# Antibody variants against a Prochlorococcus TIR domain

The target was a TIR domain from Prochlorococcus.

Target sequence: MDKDSRKLTEEAWLICPNWTEVRRFTKNRNNKDKFFEYMFVDSGIVVGSNGESPPFMKTRKEIKIEDARKEYQQLITSGWQVTEPKW

Starting antibody Fv, numbered sequentially along each chain: VH: EVQLVQSGAEVKKPGESLKISCKGSGYTSTNYYIGWVRQMPGKGLEWMGDIDPDKSYTYYSEKFKVQVTISADKSISTAYLQWSSLKASDTAMYYCARRIYGGIPAFDYWGQGTLVTVSS VL: DIVMTQTPLSLSVTPGQPASISCRSSQSLLDSGGKTVLHWYLQKPGQSPQLLIYEVSNRFEGVPDRFSGSGSGTDFTLKISRVEAEDVGVYYCMQTLQTPLTFGQGTKVEIK

Structure prediction before any mutation:
Amino acid sequence: MDKDSRKLTEEAWLICPNWTEVRRFTKNRNNKDKFFEYMFVDSGIVVGSNGESPPFMKTRKEIKIEDARKEYQQLITSGWQVTEPKW
Amino acid sequence: EVQLVQSGAEVKKPGESLKISCKGSGYTSTNYYIGWVRQMPGKGLEWMGDIDPDKSYTYYSEKFKVQVTISADKSISTAYLQWSSLKASDTAMYYCARRIYGGIPAFDYWGQGTLVTVSS
Amino acid sequence: DIVMTQTPLSLSVTPGQPASISCRSSQSLLDSGGKTVLHWYLQKPGQSPQLLIYEVSNRFEGVPDRFSGSGSGTDFTLKISRVEAEDVGVYYCMQTLQTPLTFGQGTKVEIK
């Protein structure tokens, strides 16, 4: 198991290789499904220089945490990098 | 009930300054933008910019970036649109609207509009 | 900038008859997360715009089921199955894929 995917229980941010887009993963604590945990997966546009400005968030989907972990790993494999809010 | 209440209509002369407001209520004030939309008389809708009140960060349309200032005071759930020097061409209806980021990616609730008239 | 082009710009409809409005974008509105971020608004005479349809085909809360949206990529349609007097106004499509956020020119719907 990749150690980065284990952190996908609360909040995580990825930025694409050319620094134009971010993906934010957050746990949906308000979903009371008895069988599954869910995460929000959000897409945003990088604005300003060097990731110092808040991204302009555009879309959200809600998916099972296992599917969010798969997407997280696919993005890492595609060259997306772990980042943190600098704002 | 979600409400966005804008300040009242304004009649101004060219060169004067103006600051109009948009006060939100009936929702928690996190994870949203307040957008400003211009509608010139008899014309369609134009996006001017969005503000994230929580981060005090504004996303401008390039057309309006140097012409207006968008700001907010999150302690009173209020966004502002401001001109330092009005022109007759600024005569229009100005709407504020809410867009929840991470939710429905559209303006779901709108203010009633503020009519700004700039004439000699 | 993404240009949004509506046709027709004006439409006169007999009450009870269907109406259809087209919106075309200058580029695909499919985002990298698989959502198509095209929305429809109605501005009734003397009122603020109100959201009808979001993400192509989802009716906003309280919107009657006679309103439906469809389309993909760059080509989208709003349909009203049976036009009522309260449906009079200007209809706008809008994209939220990238800044600047842009609207179509509007389609005025009237009862004849």

All structures here were predicted, and the binding outcomes were computed from them rather than measured.

## 1. VL T99I

VL T99, in CDR-L3, rested against the target's F56 and was changed to isoleucine. Computed binding went up sharply, and this variant became the working design. I99 met the same ring, while VH Y101 gained a contact with target D42. Isoleucine keeps threonine's branched shape but has hydrocarbon in place of the hydroxyl, which probably made it a better neighbour for phenylalanine.

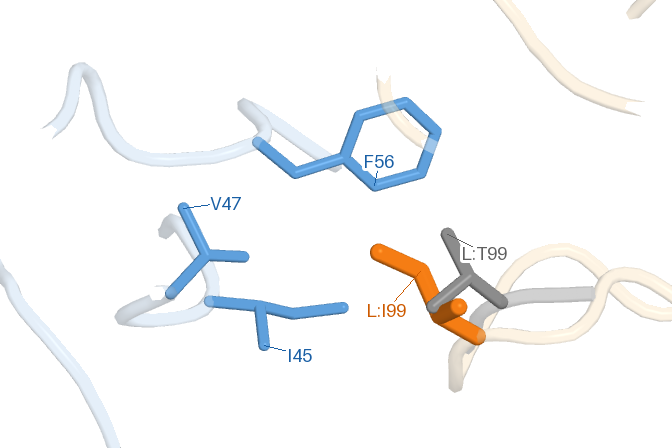
VL T99I beside target I45, V47 and F56, with the old side chain in gray, the new one in orange and target residues in blue. Dashes in these pictures mark polar contacts in a single prediction; the description keeps to bonds found in a majority of the models.

## 2. VH Y57F

In CDR-H2, VH Y57 lay against target V47, S53 and P54 and hydrogen-bonded to S53. Removing its hydroxyl with Y57F left the ranking about level, and the working design kept tyrosine. Phenylalanine touched the same residues without the hydrogen bond, suggesting that the ring did most of the work.

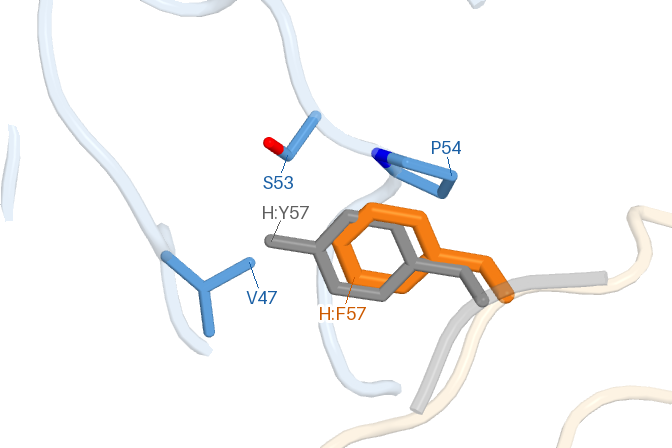
VH Y57F with target V47, S53 and P54.

## 3. VH Y59W

VH Y59W enlarged a CDR-H2 residue that contacted target V47, P54, P55 and F56 and hydrogen-bonded to the backbone of P54 and P55. The variant ranked lower and was set aside. Tryptophan kept those neighbours but lost the bond to P55, and nearby VH K55 came away from target P54 and W87. The bigger ring may have disturbed a snug fit.

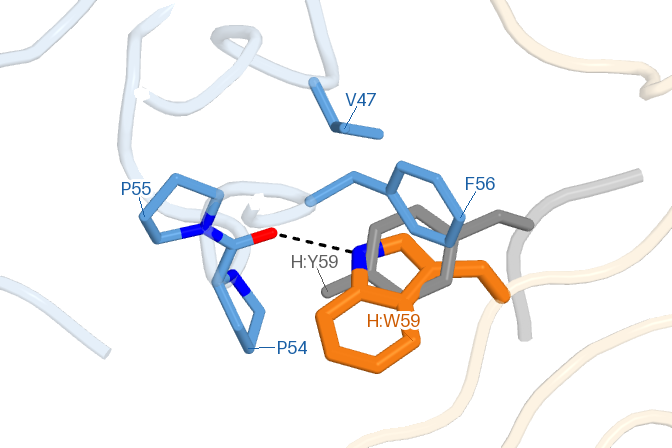
VH Y59W among target V47, P54, P55 and F56.

## 4. VL G33Y

VL G33, in CDR-L1, hydrogen-bonded through its backbone to target K61. With tyrosine in its place, the modelled interface deteriorated, so glycine stayed. The new ring reached target R23, S43, T59 and K61, but the backbone bond disappeared, and VH K55 ended up near the like-charged target R24. Making room for the ring may have cost more than its contacts returned.

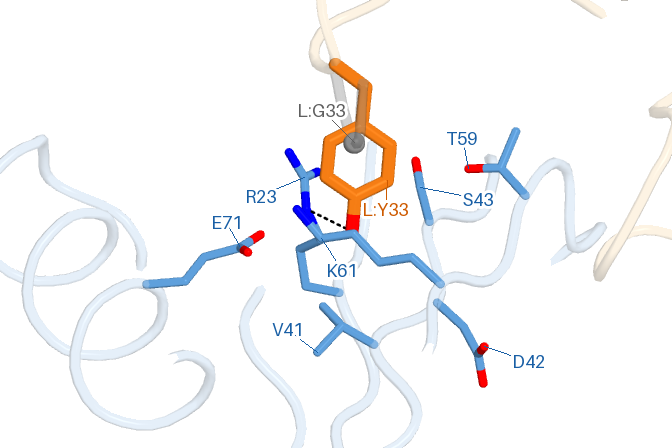
VL G33Y with nearby target residues, including R23, S43, T59 and K61.

## 5. VH Y33K

The CDR-H1 residue VH Y33 leaned on target F56 and M57 and hydrogen-bonded to the M57 backbone. Changing it to lysine sent computed binding far down, and the change was dropped. The variant could not be placed reliably on the target, leaving its contacts unknown. A flexible, charged side chain was probably a poor substitute for a ring against these nonpolar residues.

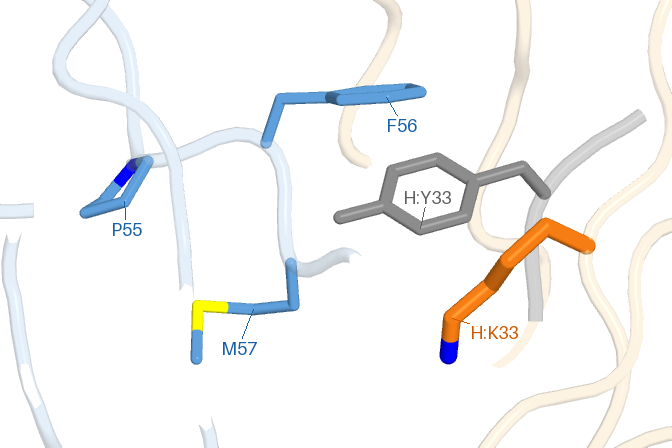
VH Y33K with target P55, F56 and M57.

## 6. VH Y57W

VH Y57W put a larger ring where tyrosine touched target V47, S53 and P54. This variant ranked below the working design and was not kept. Tryptophan sat against target P54 and W87, giving up V47 and S53, while VH K55 lost its own contacts with P54 and W87. The extra bulk seemed to displace a neighbour.

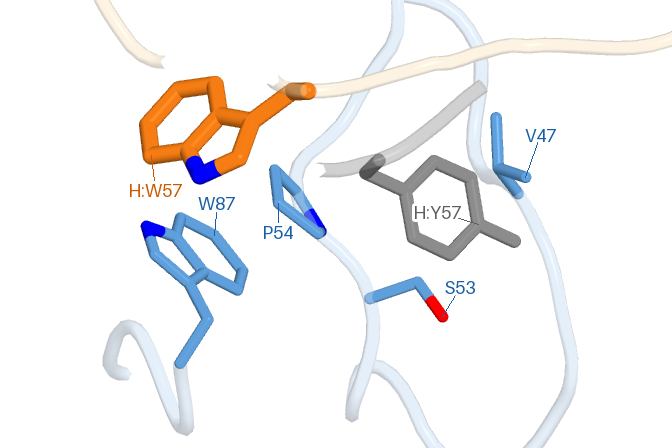
VH Y57W beside target V47, S53, P54 and W87.

## 7. VH Y57L

The same tyrosine, with its contacts to target V47, S53 and P54, was next changed to leucine. The modelled interface deteriorated badly, and tyrosine remained. No dependable pose emerged to explain the loss. Since phenylalanine had been tolerated, the position probably needed a flat ring of that size, and hydrophobicity alone was not enough.

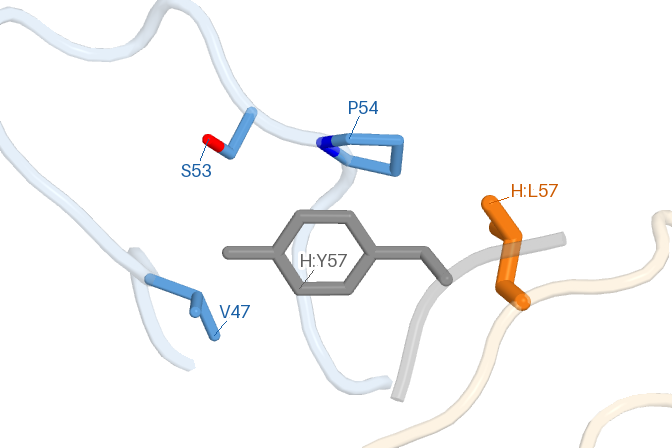
VH Y57L with target V47, S53 and P54.

## 8. VL D31Y

VL D31, in CDR-L1, formed a salt bridge with target K58 and hydrogen bonds with S43 and T59, though it also lay near the target's negatively charged E21. Computed binding went down when it became tyrosine, so aspartate was retained. Y31 contacted target E21, S43 and K58 and hydrogen-bonded to S43 and the G44 backbone. These contacts apparently could not make up for the lost salt bridge and the contacts shed by CDR-H2.

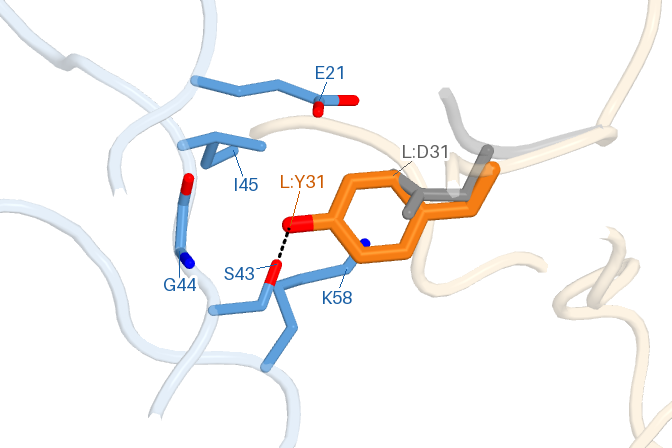
VL D31Y near target E21, S43, G44 and K58, with the old binder laid onto the new pose.

## 9. VH Y33I + VH Y59Q

This variant put isoleucine at VH Y33, which touched target F56 and M57, and glutamine at VH Y59, which touched target V47 and P54 through F56. It ranked far lower and was discarded. The prediction gave no trustworthy pose. Losing rings that also hydrogen-bonded to the target backbone was a plausible cause, but the damage could not be divided between the changes.

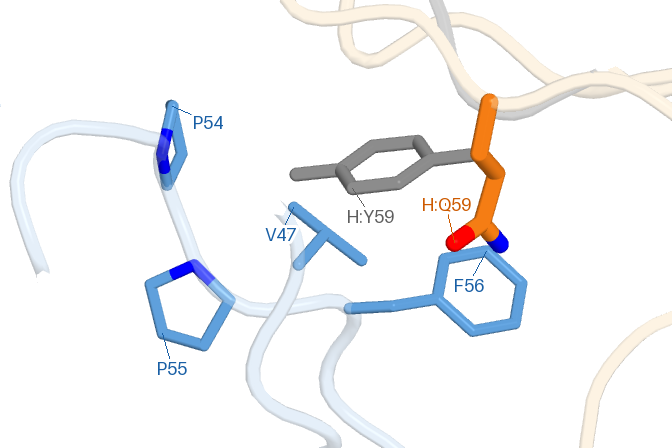
VH Y59Q with target V47, P54, P55 and F56, with the variant laid onto the earlier design's pose.

## 10. VH Y33K + VL Q98K

Lysines replaced both VH Y33, the partner of target F56 and M57, and VL Q98, a CDR-L3 residue that only grazed target I45. Computed binding fell steeply, and neither change was kept. Again the antibody's placement was too uncertain to interpret. VH Y33K had caused a large drop alone and could account for this one, leaving the effect of VL Q98K unknown.

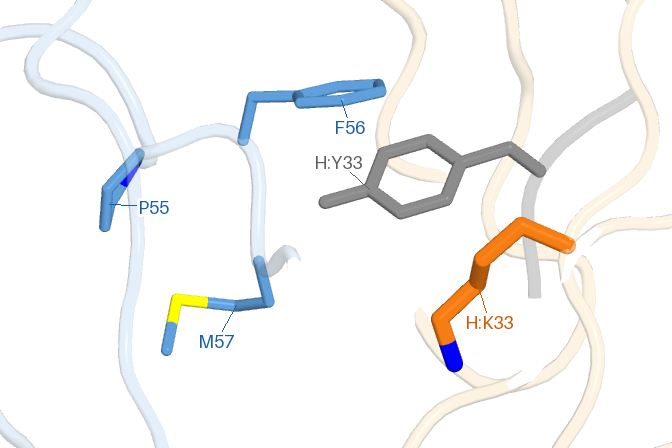
VH Y33K, from the paired change, with target P55, F56 and M57.

## 11. VL V37L

VL V37L lengthened a CDR-L1 side chain that scarcely reached target T59. The modelled interface improved, and the change joined the working design. Leucine settled against target K58 and T59, although VH Y101 lost its contact with target D42. The added carbon probably filled a gap, since even lysine and threonine offer nonpolar surface to pack against.

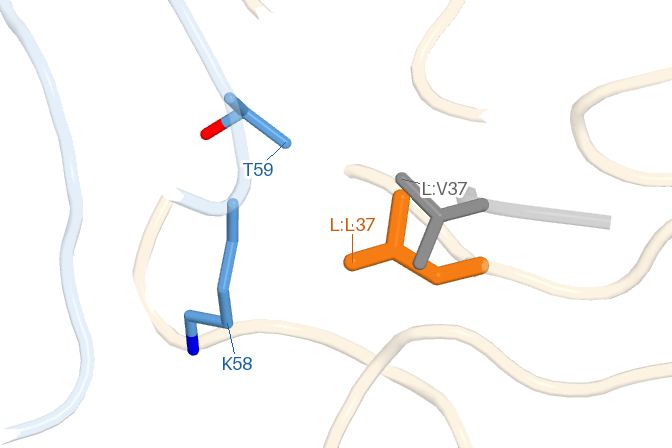
VL V37L beside target K58 and T59.

## 12. VH Y33S + VL S32D

Serine replaced VH Y33 next to target F56 and M57, and aspartate replaced VL S32, a CDR-L1 residue hydrogen-bonded to target E21 and R23. The pair ranked far below the working design and was dropped. VH S33 made no stable target contact, while VL D32 lost the hydrogen bonds and pressed against the like-charged E21. Both the missing ring and charge repulsion could have contributed.

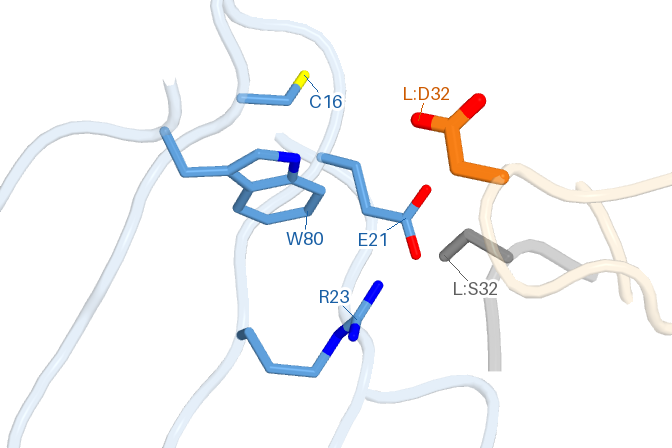
VL S32D with target C16, E21, R23 and W80.

## 13. VL D31N

VL D31N neutralized the aspartate that paired with target K58 and sat near target E21. Computed binding went down sharply, so D31 stayed. Asparagine only brushed target K58 and T59. The salt bridge appeared to be worth more than relief from repulsion by E21. Tyrosine's milder drop at this position may have reflected the replacement contacts it made.

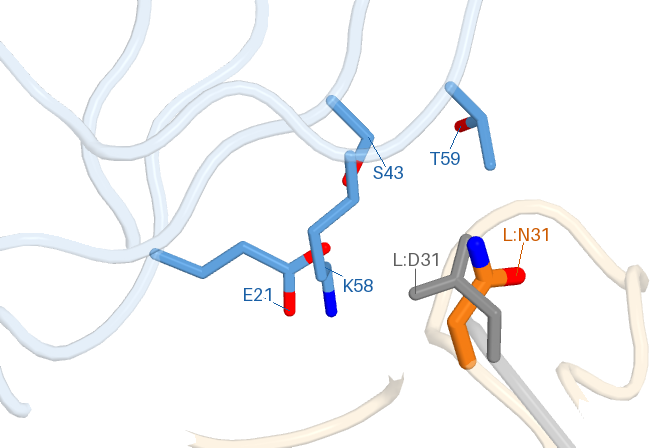
VL D31N among target E21, S43, K58 and T59.

## 14. VH R99H + VH G102K

Both changes fell in CDR-H3. Histidine replaced VH R99, which contacted target F56 and hydrogen-bonded to the M57 backbone, and lysine replaced VH G102, which hardly met target R60. The variant ranked higher and became the working design.

H99 stayed against F56 without the hydrogen bond, K102 lay against R60, and VL K35 gained a hydrogen bond to the R60 backbone. Lysine and arginine are both positive, so any benefit from their meeting probably came through their hydrocarbon stems. Neither change was tried alone, so the gain belonged to the pair.

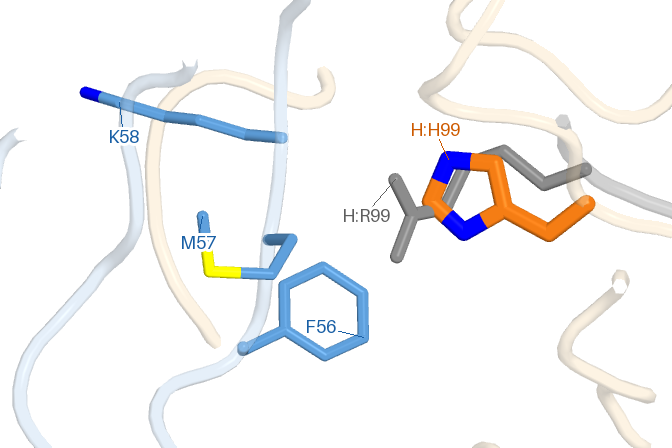
VH R99H beside target F56, M57 and K58.

## 15. VH Y57L

VH Y57L was made on the updated working design, where tyrosine still contacted target V47, S53 and P54. The modelled interface deteriorated severely, and the change was rejected. This time the pose could be read: leucine touched only P54. VH K55 also lost target P54 and W87, and VH Y59 lost its bond to the P54 backbone, suggesting that the ring helped seat its CDR-H2 neighbours.

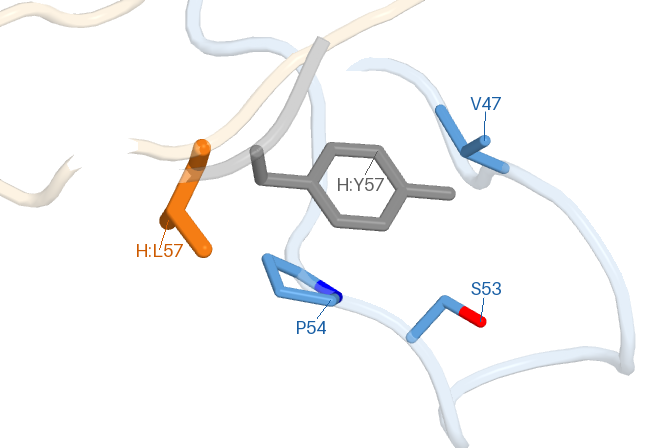
VH Y57L in the updated design, with target V47, S53 and P54.

## 16. VH K102L + VL I99T

VH K102, lying against target R60, became leucine, while VL I99, against target F56, returned to threonine. Computed binding dropped a long way, and neither change was carried forward. Both new residues kept those partners, but VH Y101 lost its backbone hydrogen bond with R60. The first variant pointed to losing isoleucine as a likely cause, though the share due to K102L could not be separated.

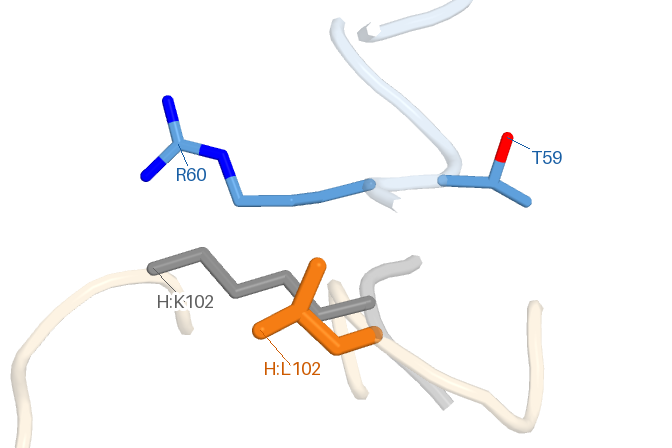
VH K102L near target T59 and R60, with the old binder laid onto the new pose.

## The highest-ranked design

Variant 14 was the best overall, carrying VH R99H + VH G102K + VL V37L + VL T99I. It ranked far higher than the start, and its interface was predicted with moderate confidence.

Final sequence: VH: EVQLVQSGAEVKKPGESLKISCKGSGYTSTNYYIGWVRQMPGKGLEWMGDIDPDKSYTYYSEKFKVQVTISADKSISTAYLQWSSLKASDTAMYYCARHIYKGIPAFDYWGQGTLVTVSS VL: DIVMTQTPLSLSVTPGQPASISCRSSQSLLDSGGKTLLHWYLQKPGQSPQLLIYEVSNRFEGVPDRFSGSGSGTDFTLKISRVEAEDVGVYYCMQTLQIPLTFGQGTKVEIK

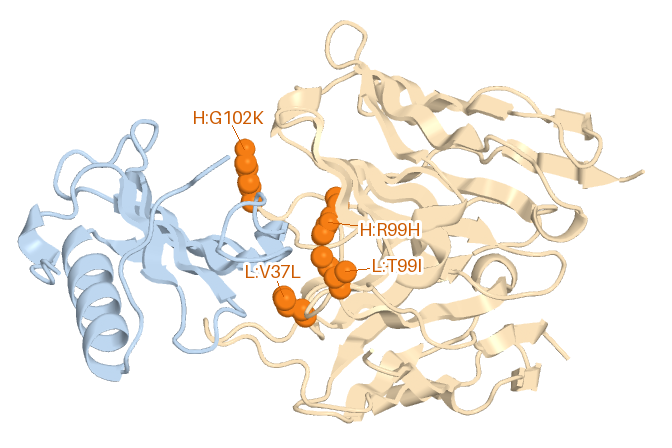
The whole final complex, with the target in pale blue, the binder in pale orange and side chains that differ from the start as orange spheres.

## What this target wants from a binder

The predictions favored a largely aromatic and nonpolar surround for target F56, which met VH Y33, D50, Y59 and H99 and VL I99 and L101. Isoleucine suited VL 99 much better than threonine. Tyrosine was preferred at VH 33 and VH 59, where it combined ring contacts with hydrogen bonds to the target backbone. VH 57, beside target V47, S53 and P54, called for tyrosine or phenylalanine.

Along target K58 to R60, the models favored a negative charge at VL 31 to pair with K58 and the reach of leucine at VL 37. Lysine at VH 102 was favored in combination with histidine at VH 99. The best design also kept VH Y101 along this strand and the small, polar VL S32 by target E21 and R23.

The predictions argued against losing the ring at VH 33 or VH 57, enlarging VH 57 or VH 59 to tryptophan, replacing VL G33 with a bulky tyrosine, and removing the charge at VL 31. An acidic residue at VL 32, next to target E21, also looked unfavorable, although it was only tried alongside another change.